User: The target is a gamma-glutamylcyclotransferase AIG2-like domain-containing protein from Planctomycetaceae.

Target sequence: MAANNADLELLFVYGLLQPGHRFPAGAEPIQPDRVRGLLYDLGDYPAAIDIDIDLTESWFEGYLIAIPPEMFFDLDQYECVDEGLYRRIQTETESGKCAWVYEYLKALPYNATGPITKWPMAL

Starting nanobody, numbered sequentially along the chain: QVQLVETGGGLVQPGGSLRLSCTASGFSFSTLASTWYRQAPGKQRELVAVIYSKRDSTNYTDSVRGRFTISRDNTKNMVYLQMNSLKPEDTAVYYCNVFFNESWGQGTQVTVSS

Computed backbone of the complex, before any changes:
């Protein structure tokens, strides 16, 4: 969208919301980046846990996007925030950007694979 | 499964108006943001308008702002695009969609020609 960039928020996406997947209409792609935390592959989507925890020295890859603030209502619904599947928190990315990110809150299923550095895994 | 049907396209003179309609099965427009896209021959599909589920807040691409209006009727489960002051560069196939849905309807052709 040739959108007005005033009042946009930064969101770090690492799963289905990335460019090339289910990228949200009205979002603007900014750049690849990394966030401190652990990323797991659950099959149909990934889960990121332990985001920005002091003892976690692992980074995982994703993408920074800019979105209008009202989109968070739709995104939180998609991520089932009210059901406690994900929560939305702020973190600092490796490139120094302050961005929102969705952190997985449920126990990892036994068939989760990881940690991985990027979802989906190439090849 | 979400199925989307676009109607209301046609041939119109520059300066004219059209109203497009979008119906869906397997989905309620009240639960997620809805969109209109368009695709002109030889061009990529581009976002035209969005209506968010919160407070029916709307946004538009710059080339249509002030001329087009997206709206929603939750009682009829329909989304609309009112297109006024049409220009030849608005000629395209128009598609509706909802957030996170990767399937597309057949679209509806809008042709603006003298």

Expert: Every structure and binding outcome here is computed rather than measured.

User: Is F99->Y/F100->E in the nanobody's CDR3 harmful or helpful to the complex?

Expert: Harmful, by prediction, with no reliable binding arrangement. Originally, F99 rests against target A25, M71 and D74, and F100 against target L17, P24, L75 and Y78. A hydroxyl and a charge probably suit these largely nonpolar surroundings poorly, though their effects can't be separated.

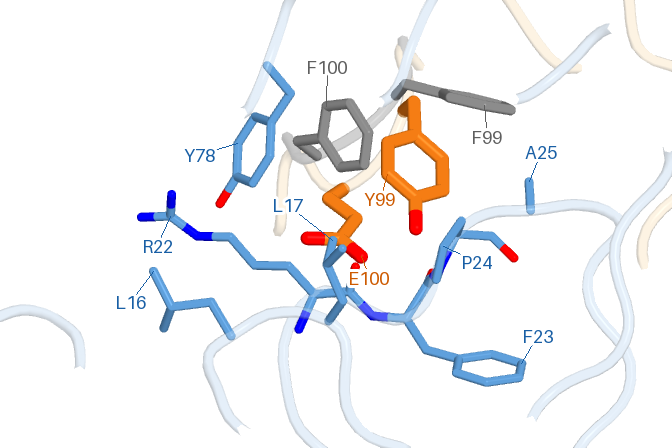
F99->Y/F100->E overlaid on the starting pose near target L17, P24, A25 and Y78, with old side chains gray, new ones orange and the target blue. Here and below, any dashes link polar atoms that lie close in one sampled model; some don't hold up in repeat predictions, and the text doesn't count them.

User: Does the A33->G mutant, in CDR1, lose affinity?

Expert: Yes, predicted affinity falls, and its placement becomes uncertain. A33 hydrogen-bonds to target D74 through its backbone, which glycine could also do, so the contacts don't explain this.

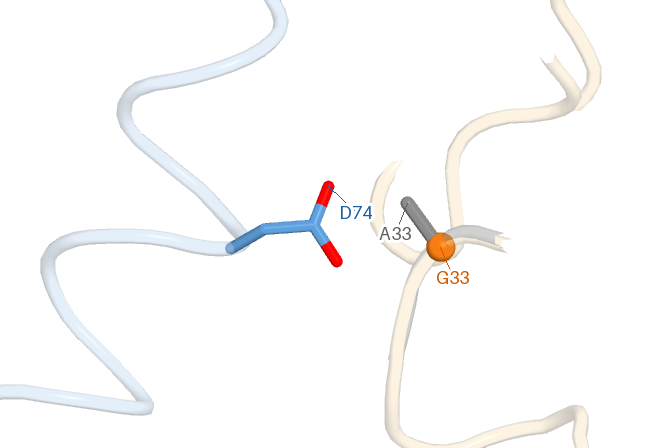
A33->G overlaid on the starting pose beside target D74.

User: Is the L32->Y mutant a weaker or stronger partner?

Expert: Weaker, the modelling suggests. L32 in CDR1 only grazes target D74, and with tyrosine no dependable complex emerges. The ring may be too bulky beside that helix.

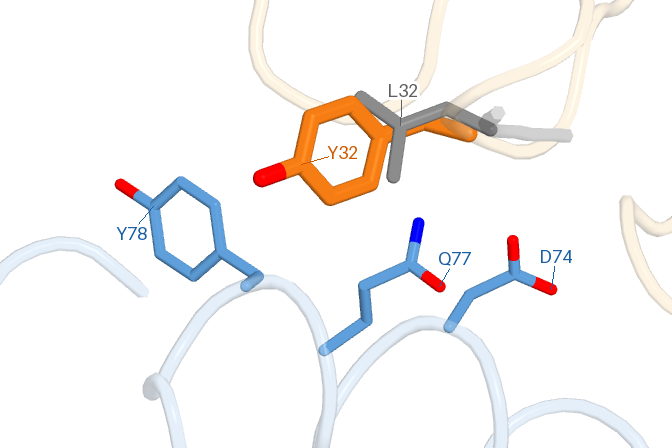
L32->Y with target D74, Q77 and Y78.

User: Does V50->W in CDR2 help or harm?

Expert: It is predicted to harm. V50 just brushes target M1, but tryptophan leaves the docking unresolved. A light contact need not mean there is room for a large ring.

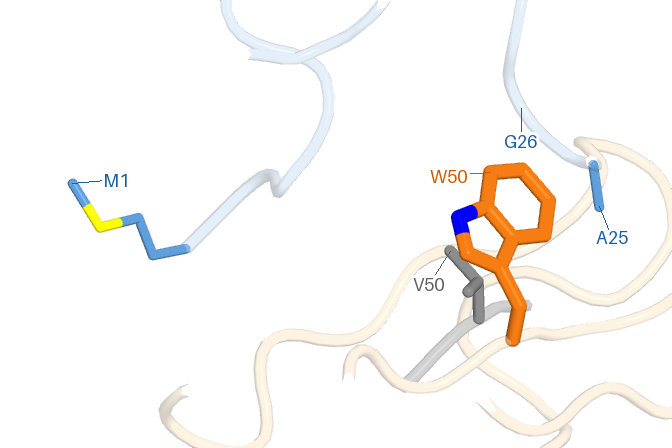
V50->W with target M1, A25 and G26.

User: Does T35->F/F100->I cost affinity?

Expert: Yes, a loss is predicted, with no trustworthy arrangement. T35 in CDR1 lies against target A25, where phenylalanine could crowd, while isoleucine may fill F100's hydrophobic site less well. Either could be responsible.

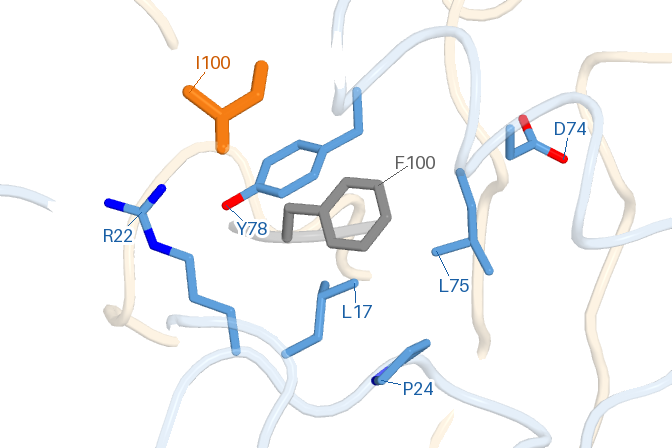
F100->I overlaid on the starting pose near target L17, P24, L75 and Y78.

User: Is A33->V weaker or stronger?

Expert: Weaker, it appears from the prediction, and not reliably positioned. A branched side chain may hinder the close approach that lets this backbone bond to target D74.

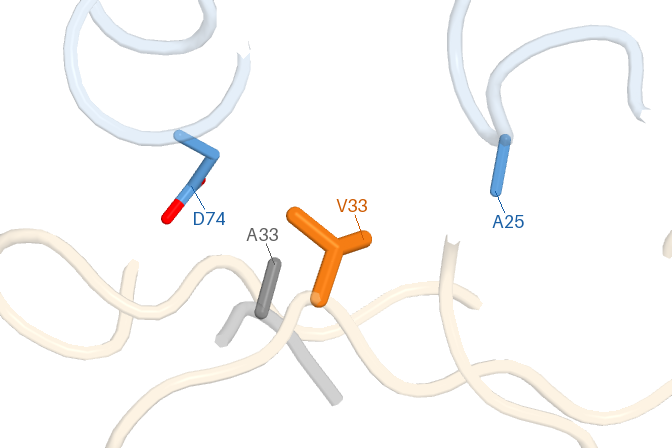
A33->V with target A25 and D74.

User: Is Y52->R in CDR2 harmful or helpful?

Expert: Harmful, as modelled. Y52 lies against target E70 and M71. Arginine could in principle pair with E70, but no convincing complex forms, suggesting that the ring's fit matters more than an opposite charge.

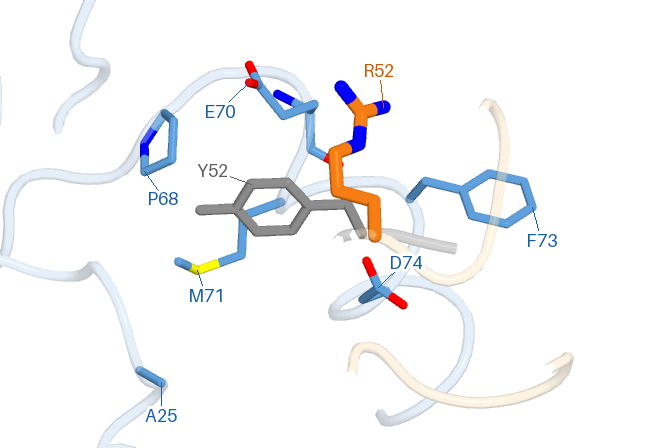
Y52->R overlaid on the starting pose near target P68, E70 and M71.

User: Does Y52->L/F100->P lose affinity?

Expert: Yes, it is expected to, and its docking is uncertain. The pair removes the rings touching target E70 and M71 and target L17, P24, L75 and Y78. Proline also constrains the CDR3 backbone, so leucine can't be judged alone.

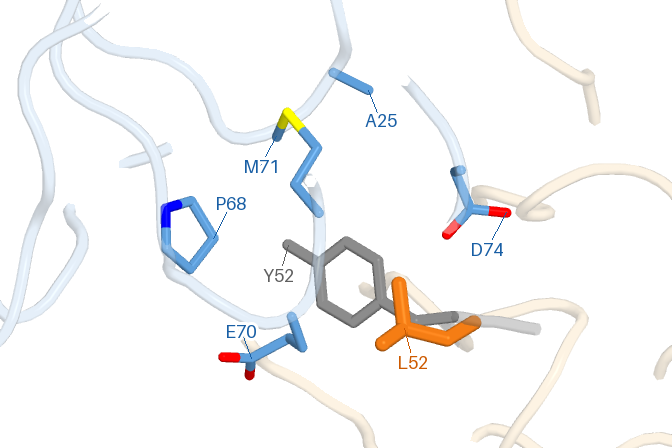
Y52->L overlaid on the starting pose near target P68, E70 and M71.

User: Does Y52->W make a weaker or stronger partner?

Expert: A weaker one, by prediction, again without a settled position. Aromatic character alone seems insufficient against target E70 and M71; tyrosine's size or hydroxyl may matter.

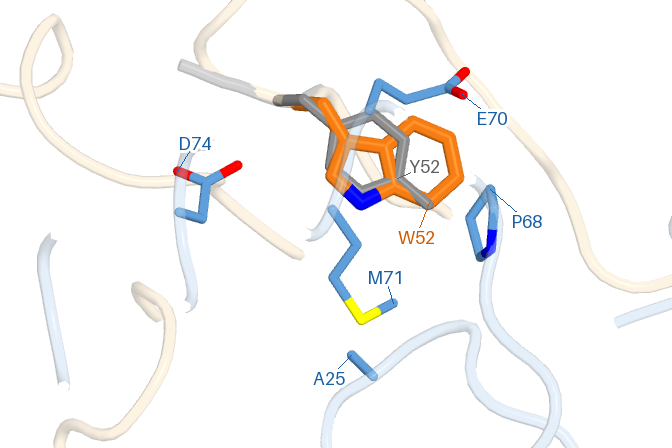
Y52->W with target P68, E70 and M71.

User: Is R55->G/E102->D harmful or helpful?

Expert: Helpful, the prediction says, so this mutant becomes the current lead. Position 55 in CDR2 has no consistent target contact before or after. In CDR3, the shorter D102 keeps E102's salt bridge to target R22, though it loses the packing against it. The contacts don't explain the gain or show which mutation supplies it.

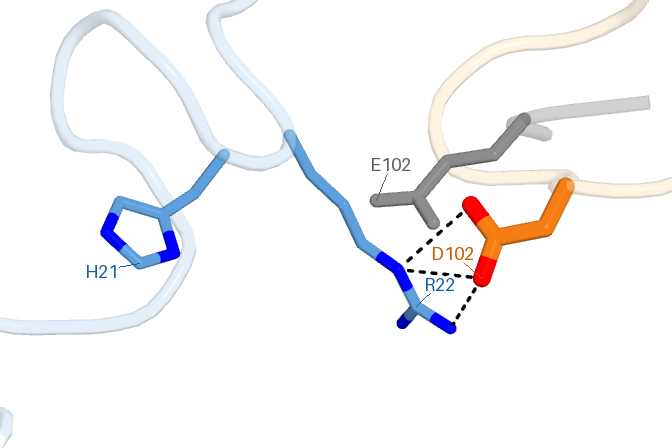
E102->D with target H21 and R22.

User: Does adding K54->I/F100->W to the current lead lose affinity?

Expert: Yes, the predicted loss is large, with no credible complex. In the current lead, K54 in CDR2 leans on target F73, and F100 touches target L17, R22, L75 and Y78. Both replacements are hydrophobic but differently shaped, and either may fit badly.

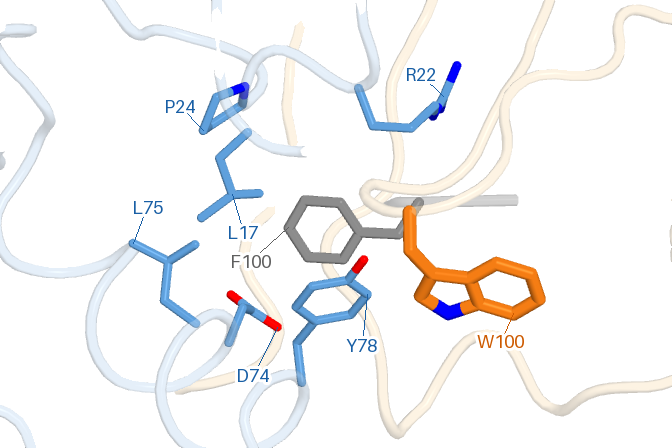
F100->W with target L17, R22, L75 and Y78.

User: Is A33->G weaker or stronger when made on the current lead?

Expert: Stronger in this prediction, and it joins R55->G/E102->D in the current lead. G33 keeps the backbone bond to target D74. Binder F100 trades contact with target R22 for M71 and D74, and binder D102 now nestles against R22, while binder S57 lets go of target E70. Losing the methyl may let the loops settle differently. The same mutation scores below the starting design when made there, so its value seems to depend on the background.

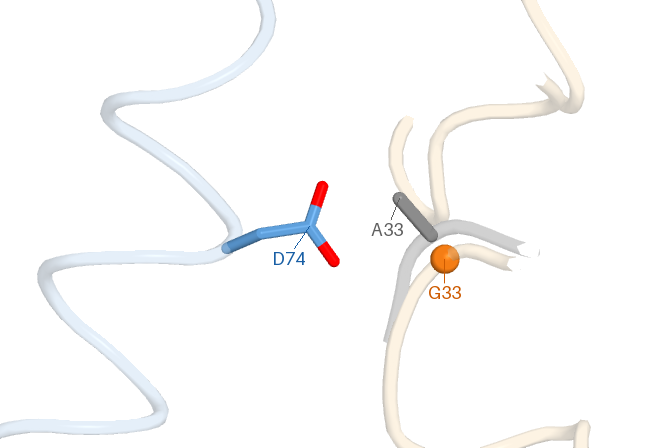
A33->G beside target D74.

User: Does F99->G help or harm?

Expert: It is predicted to do great harm, leaving no reliable arrangement. Glycine removes the ring covering target A25, M71 and D74 and may loosen CDR3, so F99 looks like an anchor.

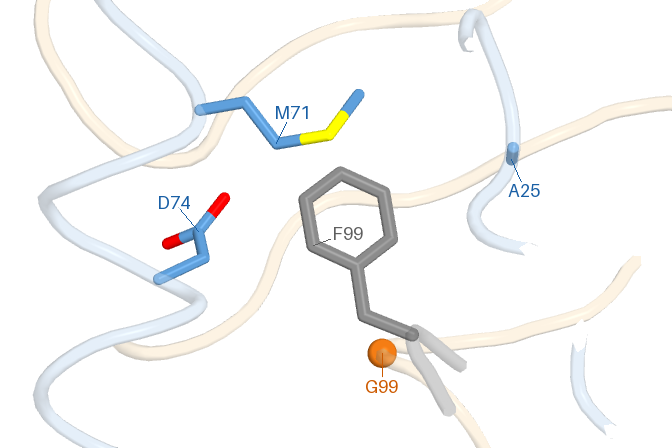
F99->G with target A25, M71 and D74.

User: Does G33->S lose affinity?

Expert: Yes, computed affinity drops. Serine keeps the backbone bond to target D74 and adds one from its hydroxyl. Binder S57 also bonds to target E70, and F100's backbone to target R22. However, binder L32 loses its packing with D74, and binder S53 its hydrogen bonds there. The new bond apparently comes at its neighbours' expense.

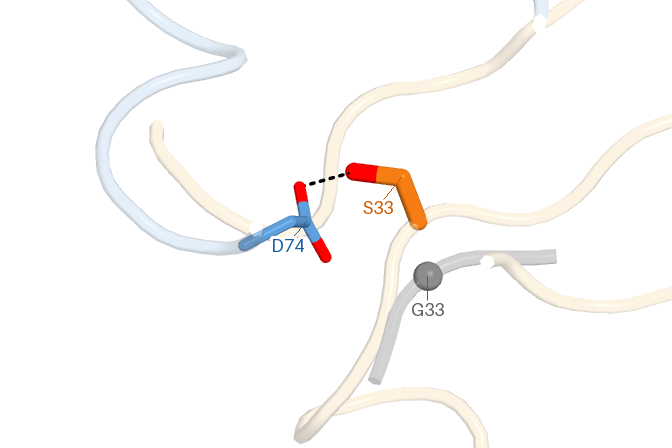
G33->S beside target D74.

User: Is F100->W alone weaker or stronger?

Expert: Weaker, as modelled. Tryptophan still reaches target L17, P24, D74, L75 and Y78, but not M71. Binder L32 slips off target D74, while binder S57 regains target E70. The larger ring seems to be accommodated only by shifting the interface.

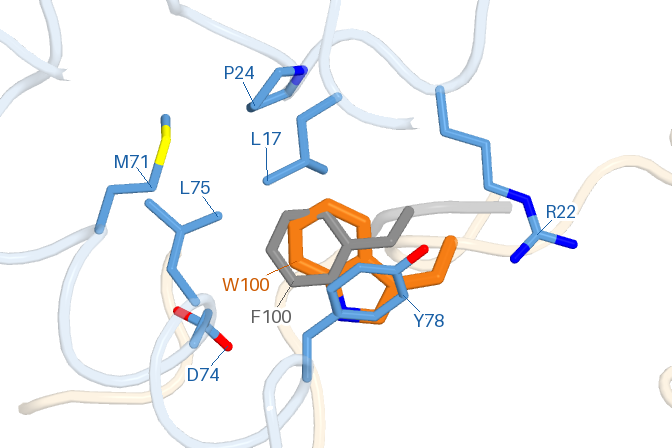
F100->W with target L17, P24, M71, D74, L75 and Y78.

User: Is S53->L in CDR2 harmful or helpful?

Expert: Helpful, by prediction, and it is carried into the current lead. Leucine gives up serine's side-chain bond to target D74, keeps the backbone one, and lies against target F73 and Q77. Binder T31 loses its backbone bond to Q77. Covering this face of the helix seems to be worth more than the lost hydrogen bonds.

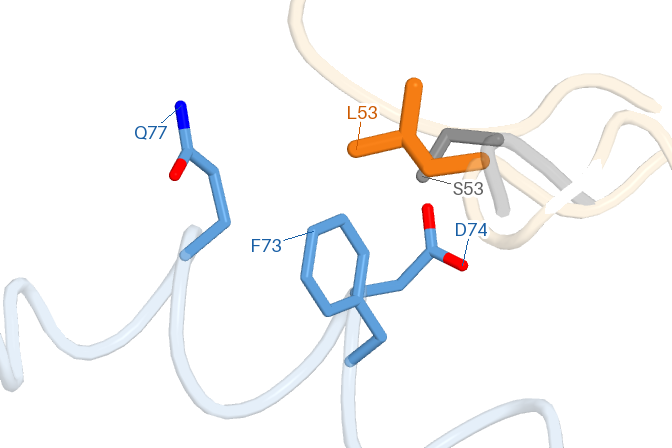
S53->L with target F73, D74 and Q77.

User: Does F100->E on its own lose affinity?

Expert: Yes, a great deal in the prediction, and the docking becomes uncertain. F100 sits among target L17, P24, M71, D74, L75 and Y78. Glutamate would bury a charge in a mostly nonpolar site, next to an acid likely to repel it.

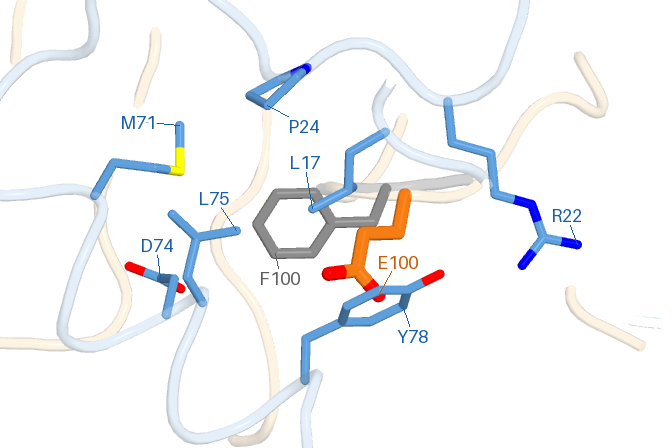
F100->E overlaid on the current lead's pose near target L17, M71, D74, L75 and Y78.

User: Is D102->G a weaker or stronger partner?

Expert: Far weaker, the prediction indicates. The salt bridge and packing with target R22 give way to a faint touch, and binder L53 loses target Q77. The charge pair probably helps hold the wider interface in place, though glycine's flexibility could contribute to the loss.

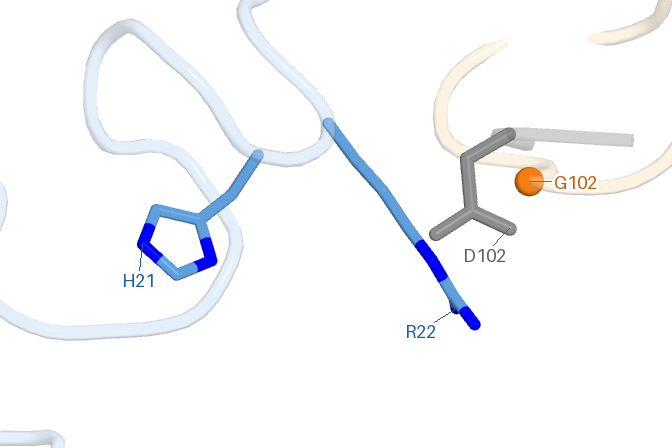
D102->G with target H21 and R22.

User: Which design is best overall, and what does this target want?

Expert: The current lead, carrying A33->G/S53->L/R55->G/E102->D, is predicted to bind far better than the starting nanobody, with moderate confidence in its interface.

Its sequence: QVQLVETGGGLVQPGGSLRLSCTASGFSFSTLGSTWYRQAPGKQRELVAVIYLKGDSTNYTDSVRGRFTISRDNTKNMVYLQMNSLKPEDTAVYYCNVFFNDSWGQGTQVTVSS

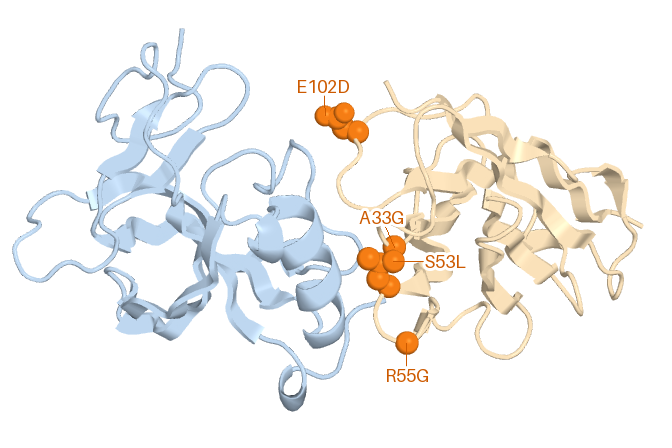
The whole final complex, with the target pale blue, the nanobody pale orange and side chains that differ from the start as orange spheres.

The predictions favor two phenylalanines in CDR3: F99 against target A25, M71 and D74, and F100 in the largely hydrophobic site lined by target L17, P24, M71, L75 and Y78. They also favor an acid at binder 102 to pair with target R22.

Along the target's helical surface, they favor backbone hydrogen bonds to D74 from binder 33 and 53. Glycine does best at 33, though only with R55->G/E102->D present, and leucine at 53 covers target F73 and Q77. Binder Y52 is preferred against target P68, E70 and M71. Binder L32, K54, L47 and V50 complete the interface, the last two meeting target M1.

The predictions discourage larger side chains at binder 32, 33 and 50, arginine or tryptophan at 52, charge or extra bulk at 100, and removing the side chain at 99 or 102. On this surface, close fit appears to count for more than added size or an extra hydrogen bond.